The target is regulator of ribonuclease activity B from Thorsellia.

Target sequence: MASTYPALTEEQIEYYEQIKIETRDIIKNLLDDGSLPDALYLIEHHFASDDFEQLENLAVEAFKLDFEVTDAEELEDENGEVFFACDVVCEMNLVAEKIDEQVELMIKLAGKFNCEYDGWGTYFEDGSDEDDGVIFDDE

Starting minibinder: SSNVIRIRIAGKIRYFNPNPPSPRSMIKKIRELKRKYPGEPIVIEGPDEENPYLIRLQEILKRLRAQ

All structures and outcomes here are computed predictions, and none has been checked by experiment.

## Variant 1: Arg14Lys

The binder's Arg14, on strand 2, makes a backbone hydrogen bond with target Phe124. What does Arg14Lys do?

Prediction: The effect is neutral, so the starting design remains the incumbent, the best design so far. Lysine keeps the same bond, probably because it depends only on backbone atoms.

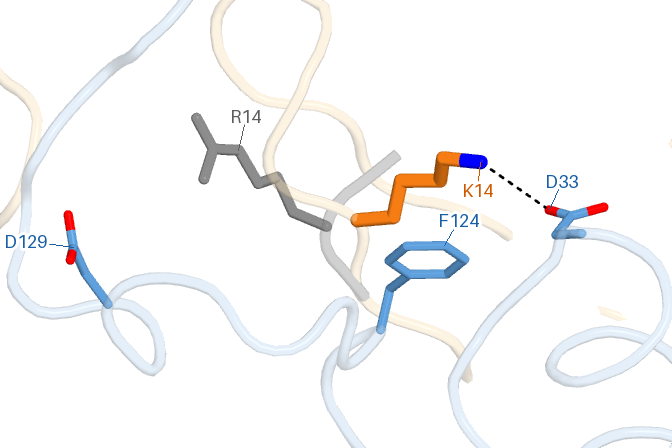
Arg14Lys near target Asp33, Phe124 and Asp129, with the old side chain gray, the new one orange and the target's residues blue. In every panel, a dashed line is a polar contact in that particular model; the discussion ignores those that don't recur across predictions.

## Variant 2: Ile9Val

Ile9, on the binder's first strand, has no lasting contact with the target. Does trimming a carbon with Ile9Val matter?

Prediction: The effect is positive, and this variant becomes the incumbent. Val9 also stays off the target, but binder Asn17 gains a hydrogen bond to the backbone of target Gly121. The fold may settle differently, though no direct contact explains the gain.

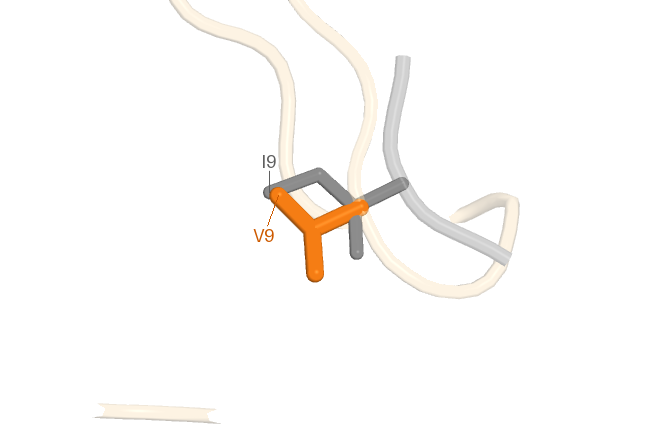
Ile9Val, with no target residue near enough to show.

## Variant 3: Ile27Phe/Glu40Asp

Binder Ile27, in helix 1, rests against target Asp77 and Phe83, while the binder's loop residue Glu40 has no stable partner on the target. How does Ile27Phe/Glu40Asp fare?

Prediction: The pair has a negative effect and is dropped. Phe27 adds target Leu75 and Glu76 to its contacts, Asp40 adds nothing, and binder Ile60 loses target Glu78. The ring may crowd this patch, but this variant alone cannot separate the edits.

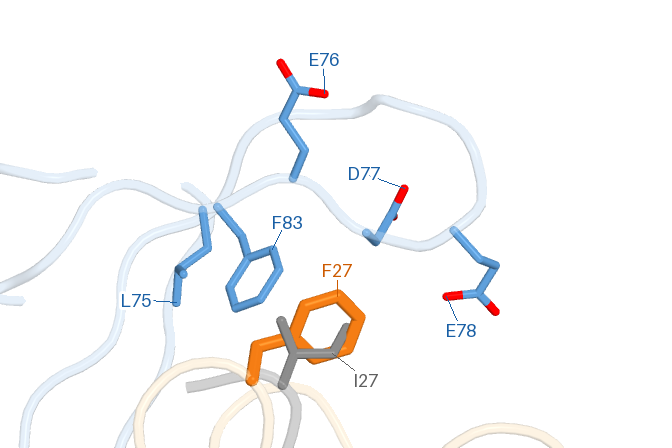
Ile27Phe beside target Leu75, Glu76, Asp77, Glu78 and Phe83.

## Variant 4: Arg24Asn/Lys28Val

In helix 1, binder Arg24 lies on target Ala48 and Phe83 and forms salt bridges with Asp50 and Glu116. Binder Lys28 lies on target Leu75, Ala85 and Cys86 and pairs with Asp87. What follows from Arg24Asn/Lys28Val?

Prediction: A negative effect, so the incumbent stays. Asn24 touches only target Phe83, Val28 touches Leu75 and Phe83, and binder Asn17 loses its bond to target Gly121. Giving up salt bridges on an acidic surface is the likely cost, although each edit's share is unknown.

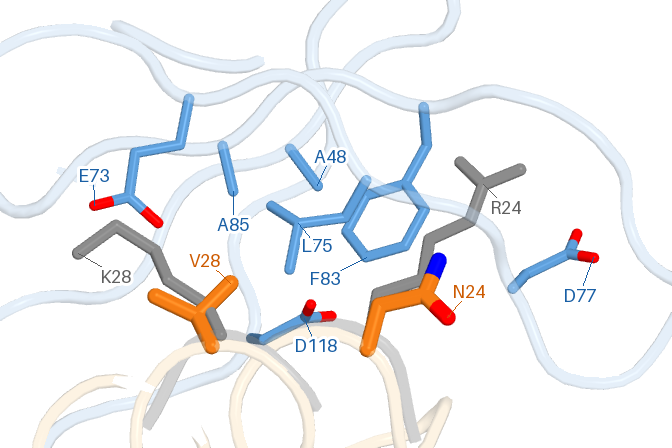
Arg24Asn/Lys28Val among target Ala48, Glu73, Leu75, Asp77, Phe83, Ala85 and Asp118.

## Variant 5: Ser2Asn

Ser2, in the binder's opening loop, only grazes target Asp25. What comes of Ser2Asn?

Prediction: The effect is neutral, and serine stays. Asn2 finds no regular partner, suggesting that this position contributes little.

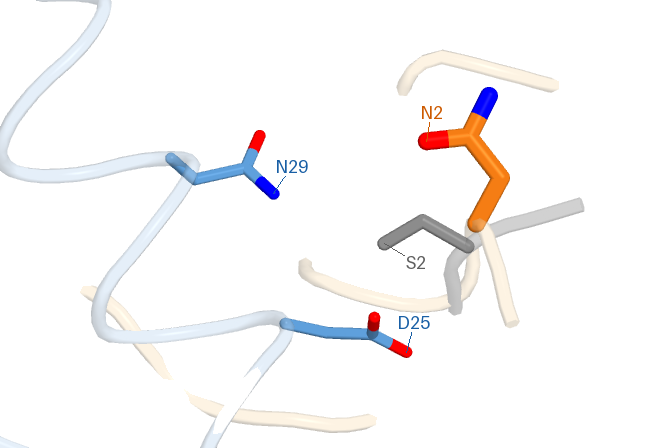
Ser2Asn near target Asp25 and Asn29.

## Variant 6: Arg35Lys

Binder Arg35, in helix 1, forms a salt bridge with target Glu73. How does the shorter side chain of Arg35Lys do?

Prediction: There is no appreciable effect, and arginine is retained. Lys35 no longer holds the bridge, which therefore seems dispensable, as salt bridges exposed to water often are.

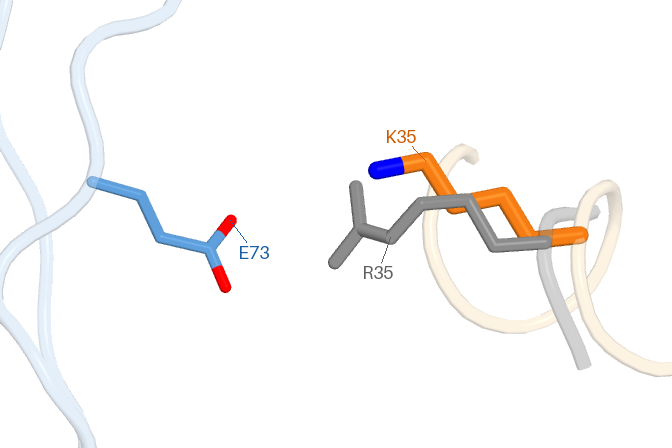
Arg35Lys opposite target Glu73.

## Variant 7: Ile27Phe

Binder Ile27 still sits against target Asp77 and Phe83. What does Ile27Phe do by itself?

Prediction: Its effect is negative, and isoleucine stays. Phe27 touches target Asp77, Glu78 and Phe83. Binder Ser25 gains a hydrogen bond to target Asp118, but binder Lys28 trades target Leu75 for Glu73, and binder Ile60 again loses Glu78. The ring alone is enough to do harm, probably by displacing its neighbors.

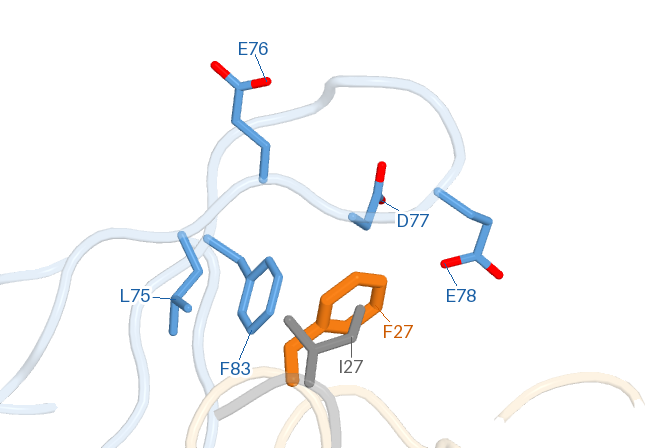
Ile27Phe alone, with target Leu75, Glu76, Asp77, Glu78 and Phe83.

## Variant 8: Arg14Phe

In the incumbent, Arg14 leans on target Phe124, bonds to its backbone and forms a salt bridge with Asp33. What happens when Arg14Phe exchanges the charge for a ring?

Prediction: The effect is positive, giving a new incumbent. Phe14 settles against target Glu44, His46, Gly121, Thr122 and Tyr123, the site that binder Tyr15 held at the start. That tyrosine moves to target Asn29, and binder Ile13 takes over the backbone bond with Phe124. Strand 2 appears to slide by one residue into a better-fitting alignment.

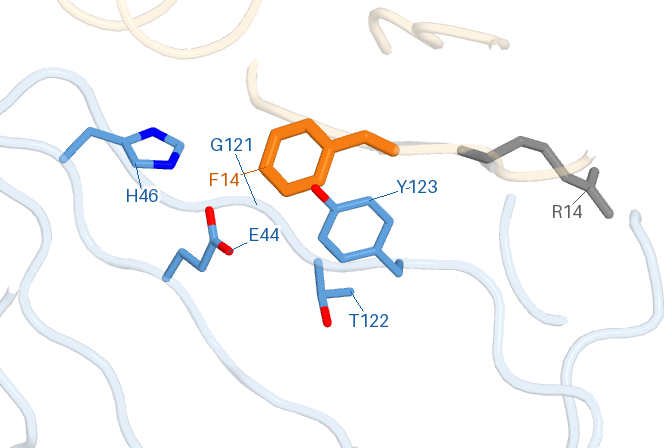
Arg14Phe, with the old binder laid onto the new pose, against target Glu44, His46, Gly121, Thr122 and Tyr123.

## Variant 9: Phe14Ile

Binder Phe14 now occupies the site around target His46 and Tyr123. How does another hydrophobic side chain, in Phe14Ile, compare?

Prediction: The effect is strongly negative, and Phe14 stays. Ile14 keeps only Tyr123 from that site and takes the backbone bond with target Phe124, while binder Tyr15 returns to target Glu44 and Gly121. The strand seems to slip back, perhaps because isoleucine, branched next to the backbone, fits the site poorly.

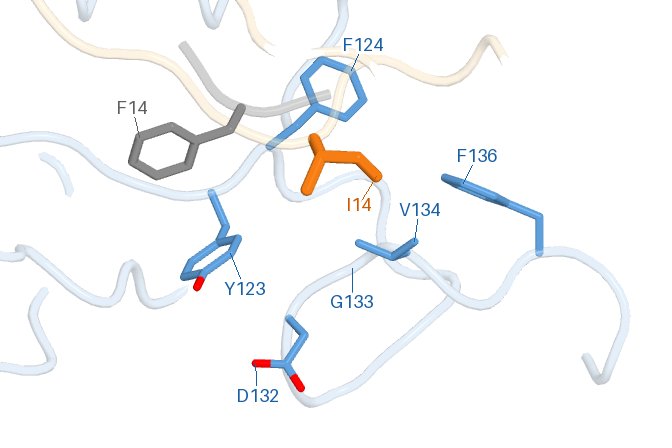
Phe14Ile, with the old binder laid onto the new pose, near target Tyr123, Phe124, Asp132, Gly133, Val134 and Phe136.

## Variant 10: Ile13Thr/Arg65Glu

Binder Ile13, on strand 2, touches target Phe124 and bonds to its backbone, while Arg65, in the binder's second helix, is off the interface. What does Ile13Thr/Arg65Glu bring?

Prediction: Together the edits have a positive effect, and both enter the incumbent. Thr13 keeps just the backbone bond, and Glu65 stays clear of the target. Binder Lys12 now meets target Tyr123, and binder Asn17 gains a backbone bond with target Trp120. Longer strand pairing may explain the gain, but neither edit can be credited alone.

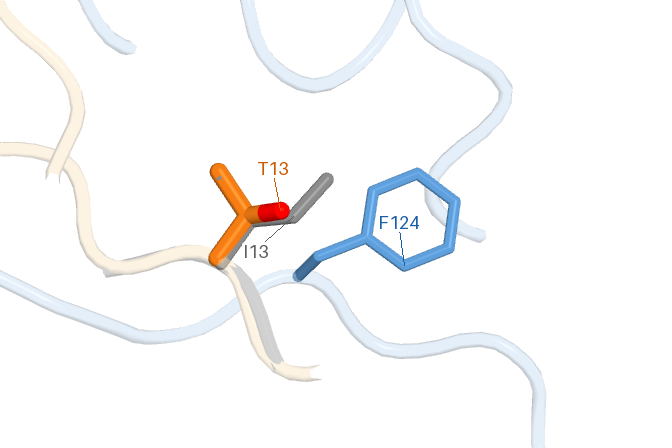
Ile13Thr beside target Phe124.

## Variant 11: Phe14Leu

Binder Phe14 still contacts target Glu44, His46 and Gly121 through Tyr123. Where does Phe14Leu lead?

Prediction: To a neutral effect, leaving the incumbent in place. Leu14 loses Glu44 and His46 but holds Gly121 through Tyr123, while binder Lys29 exchanges its bond to target Tyr123 for a salt bridge with Asp87. Leucine branches farther out than isoleucine, which may let it preserve the strand's alignment.

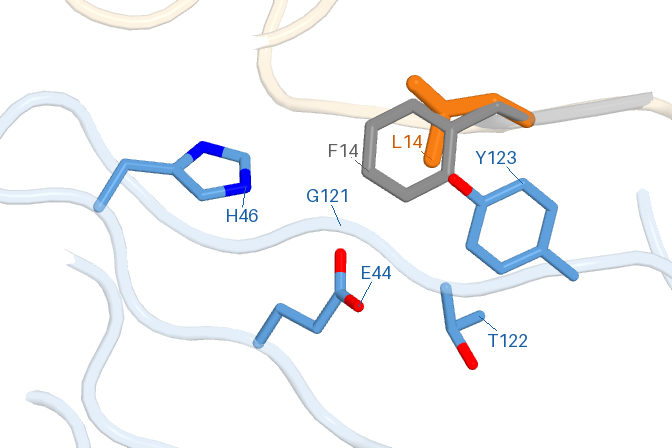
Phe14Leu with target Glu44, His46, Gly121, Thr122 and Tyr123.

## Variant 12: Arg24His

Binder Arg24 covers target Ala48 and Phe83 and pairs with Asp50 and Glu116. What is the effect of Arg24His?

Prediction: It is neutral, and arginine remains. His24 gives up the salt bridges but still covers Ala48 and Phe83 and hydrogen-bonds to Glu116. That packing plus a polar bond appears to be enough.

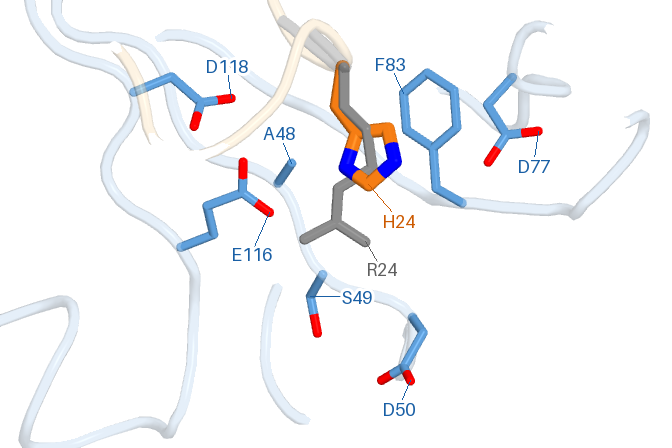
Arg24His among target Ala48, Ser49, Asp50, Asp77, Phe83, Glu116 and Asp118.

## Variant 13: Ser25Phe/Ile60Glu

Binder Ser25, in helix 1, touches target His46 and hydrogen-bonds to Asp118. Binder Ile60, in helix 2, rests on target Glu78. How does Ser25Phe/Ile60Glu turn out?

Prediction: The combined effect is negative, and neither edit is kept. Phe25 touches the same residues without the hydrogen bonds, Glu60 leaves the target, and binder Phe14 loses target Glu44 and His46. New bonds from the binder's N-terminus to target Asp25 apparently do not compensate. Crowding by the ring, repulsion between Glu60 and Glu78, or both could be responsible.

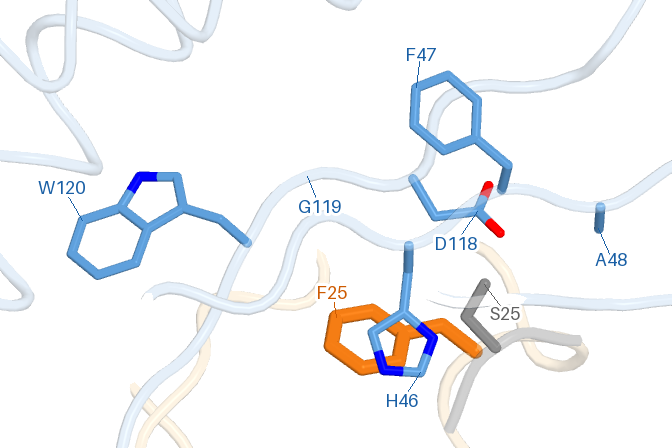
Ser25Phe near target His46, Phe47, Ala48, Asp118, Gly119 and Trp120.

## Variant 14: Lys12Tyr/Asn17Phe

Binder Lys12, on strand 2, touches target Tyr123. In the following loop, binder Asn17 contacts target Gly119 and hydrogen-bonds to Glu22 and the Trp120 backbone. What do the rings of Lys12Tyr/Asn17Phe do?

Prediction: Their effect is negative, so the incumbent stands. Tyr12 adds a bond to target Asp129, and Phe17 spreads over target Glu22, Thr23, Ile26, Trp120 and Gly121, keeping the backbone pairing but losing the side-chain bonds. Binder Val4 loses target Asp25 and Asn29, and binder Arg6 loses its bond to Asn29. The added bulk may push the binder off this target helix, though neither edit is isolated.

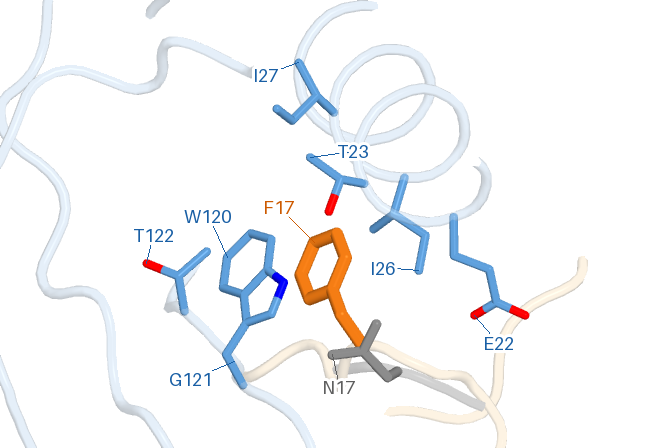
Asn17Phe among target Glu22, Thr23, Ile26, Ile27, Trp120, Gly121 and Thr122.

## Variant 15: Pro21Arg

Binder Pro21, in the loop before helix 1, nestles against the target's Tyr15, Glu116 and Asp118. What does Pro21Arg do in this acidic neighborhood?

Prediction: The edit has a negative effect and is discarded. Arg21 makes no lasting contact. Despite new contacts at binder Ser2 and Asn19, binder Asn17 loses its bond to target Glu22, its contact with Gly119 and its backbone pairing with Trp120. Proline's rigidity probably holds the loop in shape.

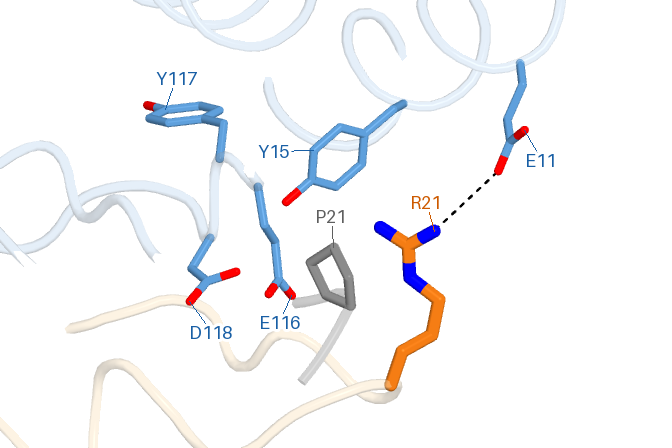
Pro21Arg near target Glu11, Tyr15, Glu116, Tyr117 and Asp118.

## Variant 16: Lys36Val

Binder Lys36, in helix 1, has no consistent target partner. Does Lys36Val make a difference?

Prediction: The effect is neutral, and lysine stays. Val36 does not engage the target either, which likely explains the tolerance.

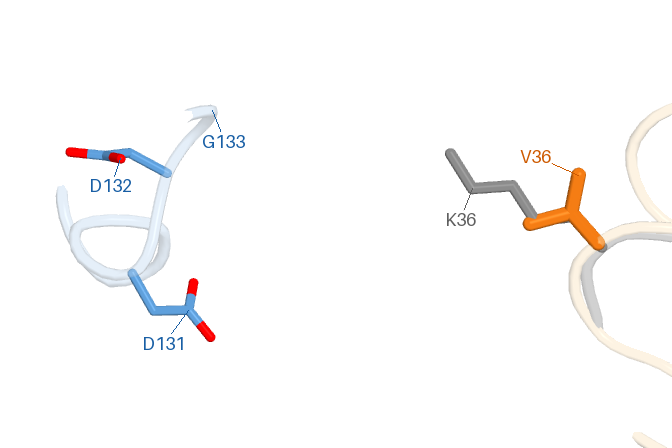
Lys36Val with target Asp131, Asp132 and Gly133.

## Variant 17: Lys12Gln/Asn17Ser

Binder Lys12 still meets target Tyr123, and binder Asn17 meets target Glu22, Gly119 and Trp120. What about Lys12Gln/Asn17Ser?

Prediction: The net effect is neutral, and the pair is not adopted. Gln12 only brushes Tyr123, while Ser17 loses Glu22 but keeps Gly119 and the bonds to Trp120. A small polar residue seems able to preserve what matters in this loop.

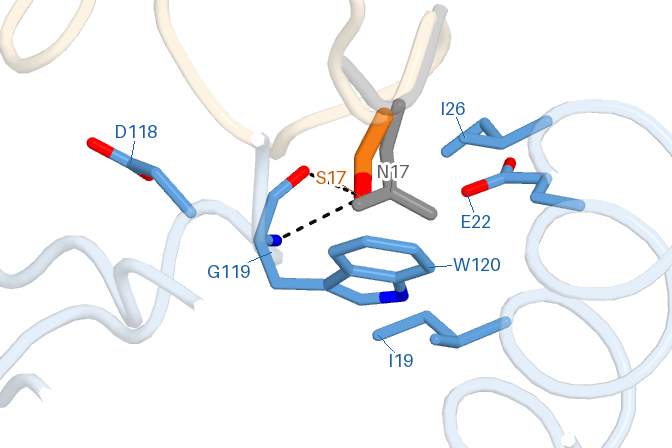
Asn17Ser among target Ile19, Glu22, Ile26, Asp118, Gly119 and Trp120.

## Variant 18: Tyr15Leu

The binder's Tyr15, on strand 2, lies against target Asn29, Leu30, Asp33 and Phe124, hydrogen-bonds to Asp33 and pairs with the Thr122 backbone. How does Tyr15Leu compare?

Prediction: With a neutral effect, it leaves the incumbent unchanged. Leu15 keeps Asn29, Leu30 and the backbone pairing, and binder Lys12 gains a salt bridge with target Asp129. Either the ring's extra contacts matter little or the new bridge offsets their loss.

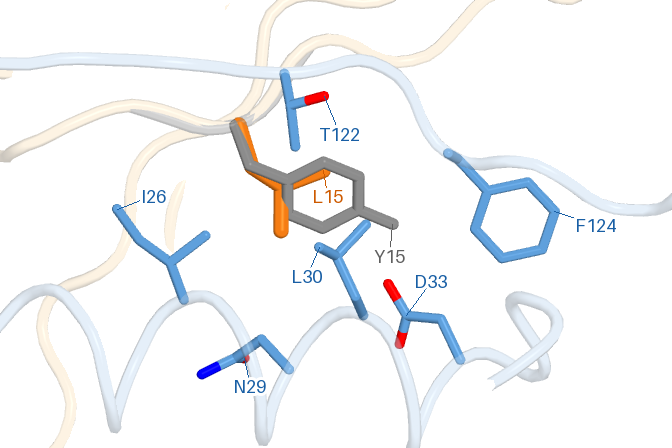
Tyr15Leu near target Ile26, Asn29, Leu30, Asp33, Thr122 and Phe124.

## What this target wants

The best design is variant 10, which carries Ile9Val/Ile13Thr/Arg14Phe/Arg65Glu. The predicted effect relative to the start is strongly positive, and the interface is modelled with confidence.

Final sequence: SSNVIRIRVAGKTFYFNPNPPSPRSMIKKIRELKRKYPGEPIVIEGPDEENPYLIRLQEILKRLEAQ

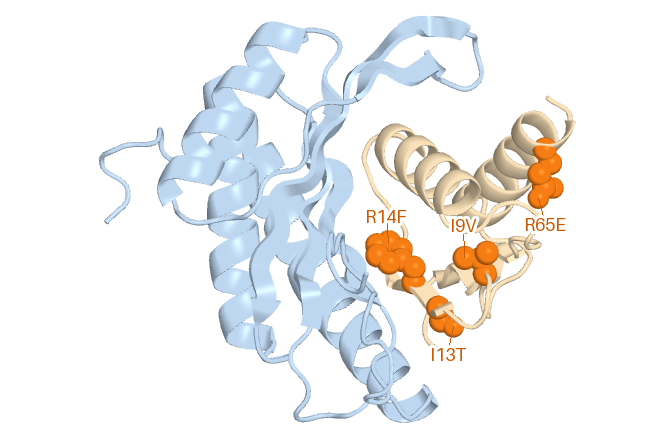
The final complex, with the target pale blue, the binder pale orange and the side chains that differ from the start as orange spheres.

The predictions favor a binder whose residues 13, 15 and 17 pair backbone to backbone with target Phe124, Thr122 and Trp120. Binder position 14 appears to set this alignment, with phenylalanine or leucine lying against target Gly121 through Tyr123. Binder position 15 accepts tyrosine or leucine against target Asn29 and Leu30. The binder's loop does best with a small polar residue at 17 and proline at 21. Away from the interface, valine is preferred to isoleucine at 9, while Thr13 and Glu65 are supported only as a pair.

Along the binder's helices, the models favor arginine or histidine at 24, reaching target Ala48, Phe83 and Glu116, and isoleucine at 27, against target Asp77 and Phe83. Paired edits suggest, less firmly, keeping Ser25 for target Asp118, Lys28 for target Asp87 and Ile60 for target Glu78. Binder positions 2, 35 and 36 tolerate the edits tried.

The predictions disfavor isoleucine at binder position 14 most strongly, along with arginine at 21, phenylalanine at 27 and the pairs that put phenylalanine at 17 or 25. Even on this acidic target, they favor shapes that preserve the strand pairing and neighboring contacts over simply adding bulk or positive charge.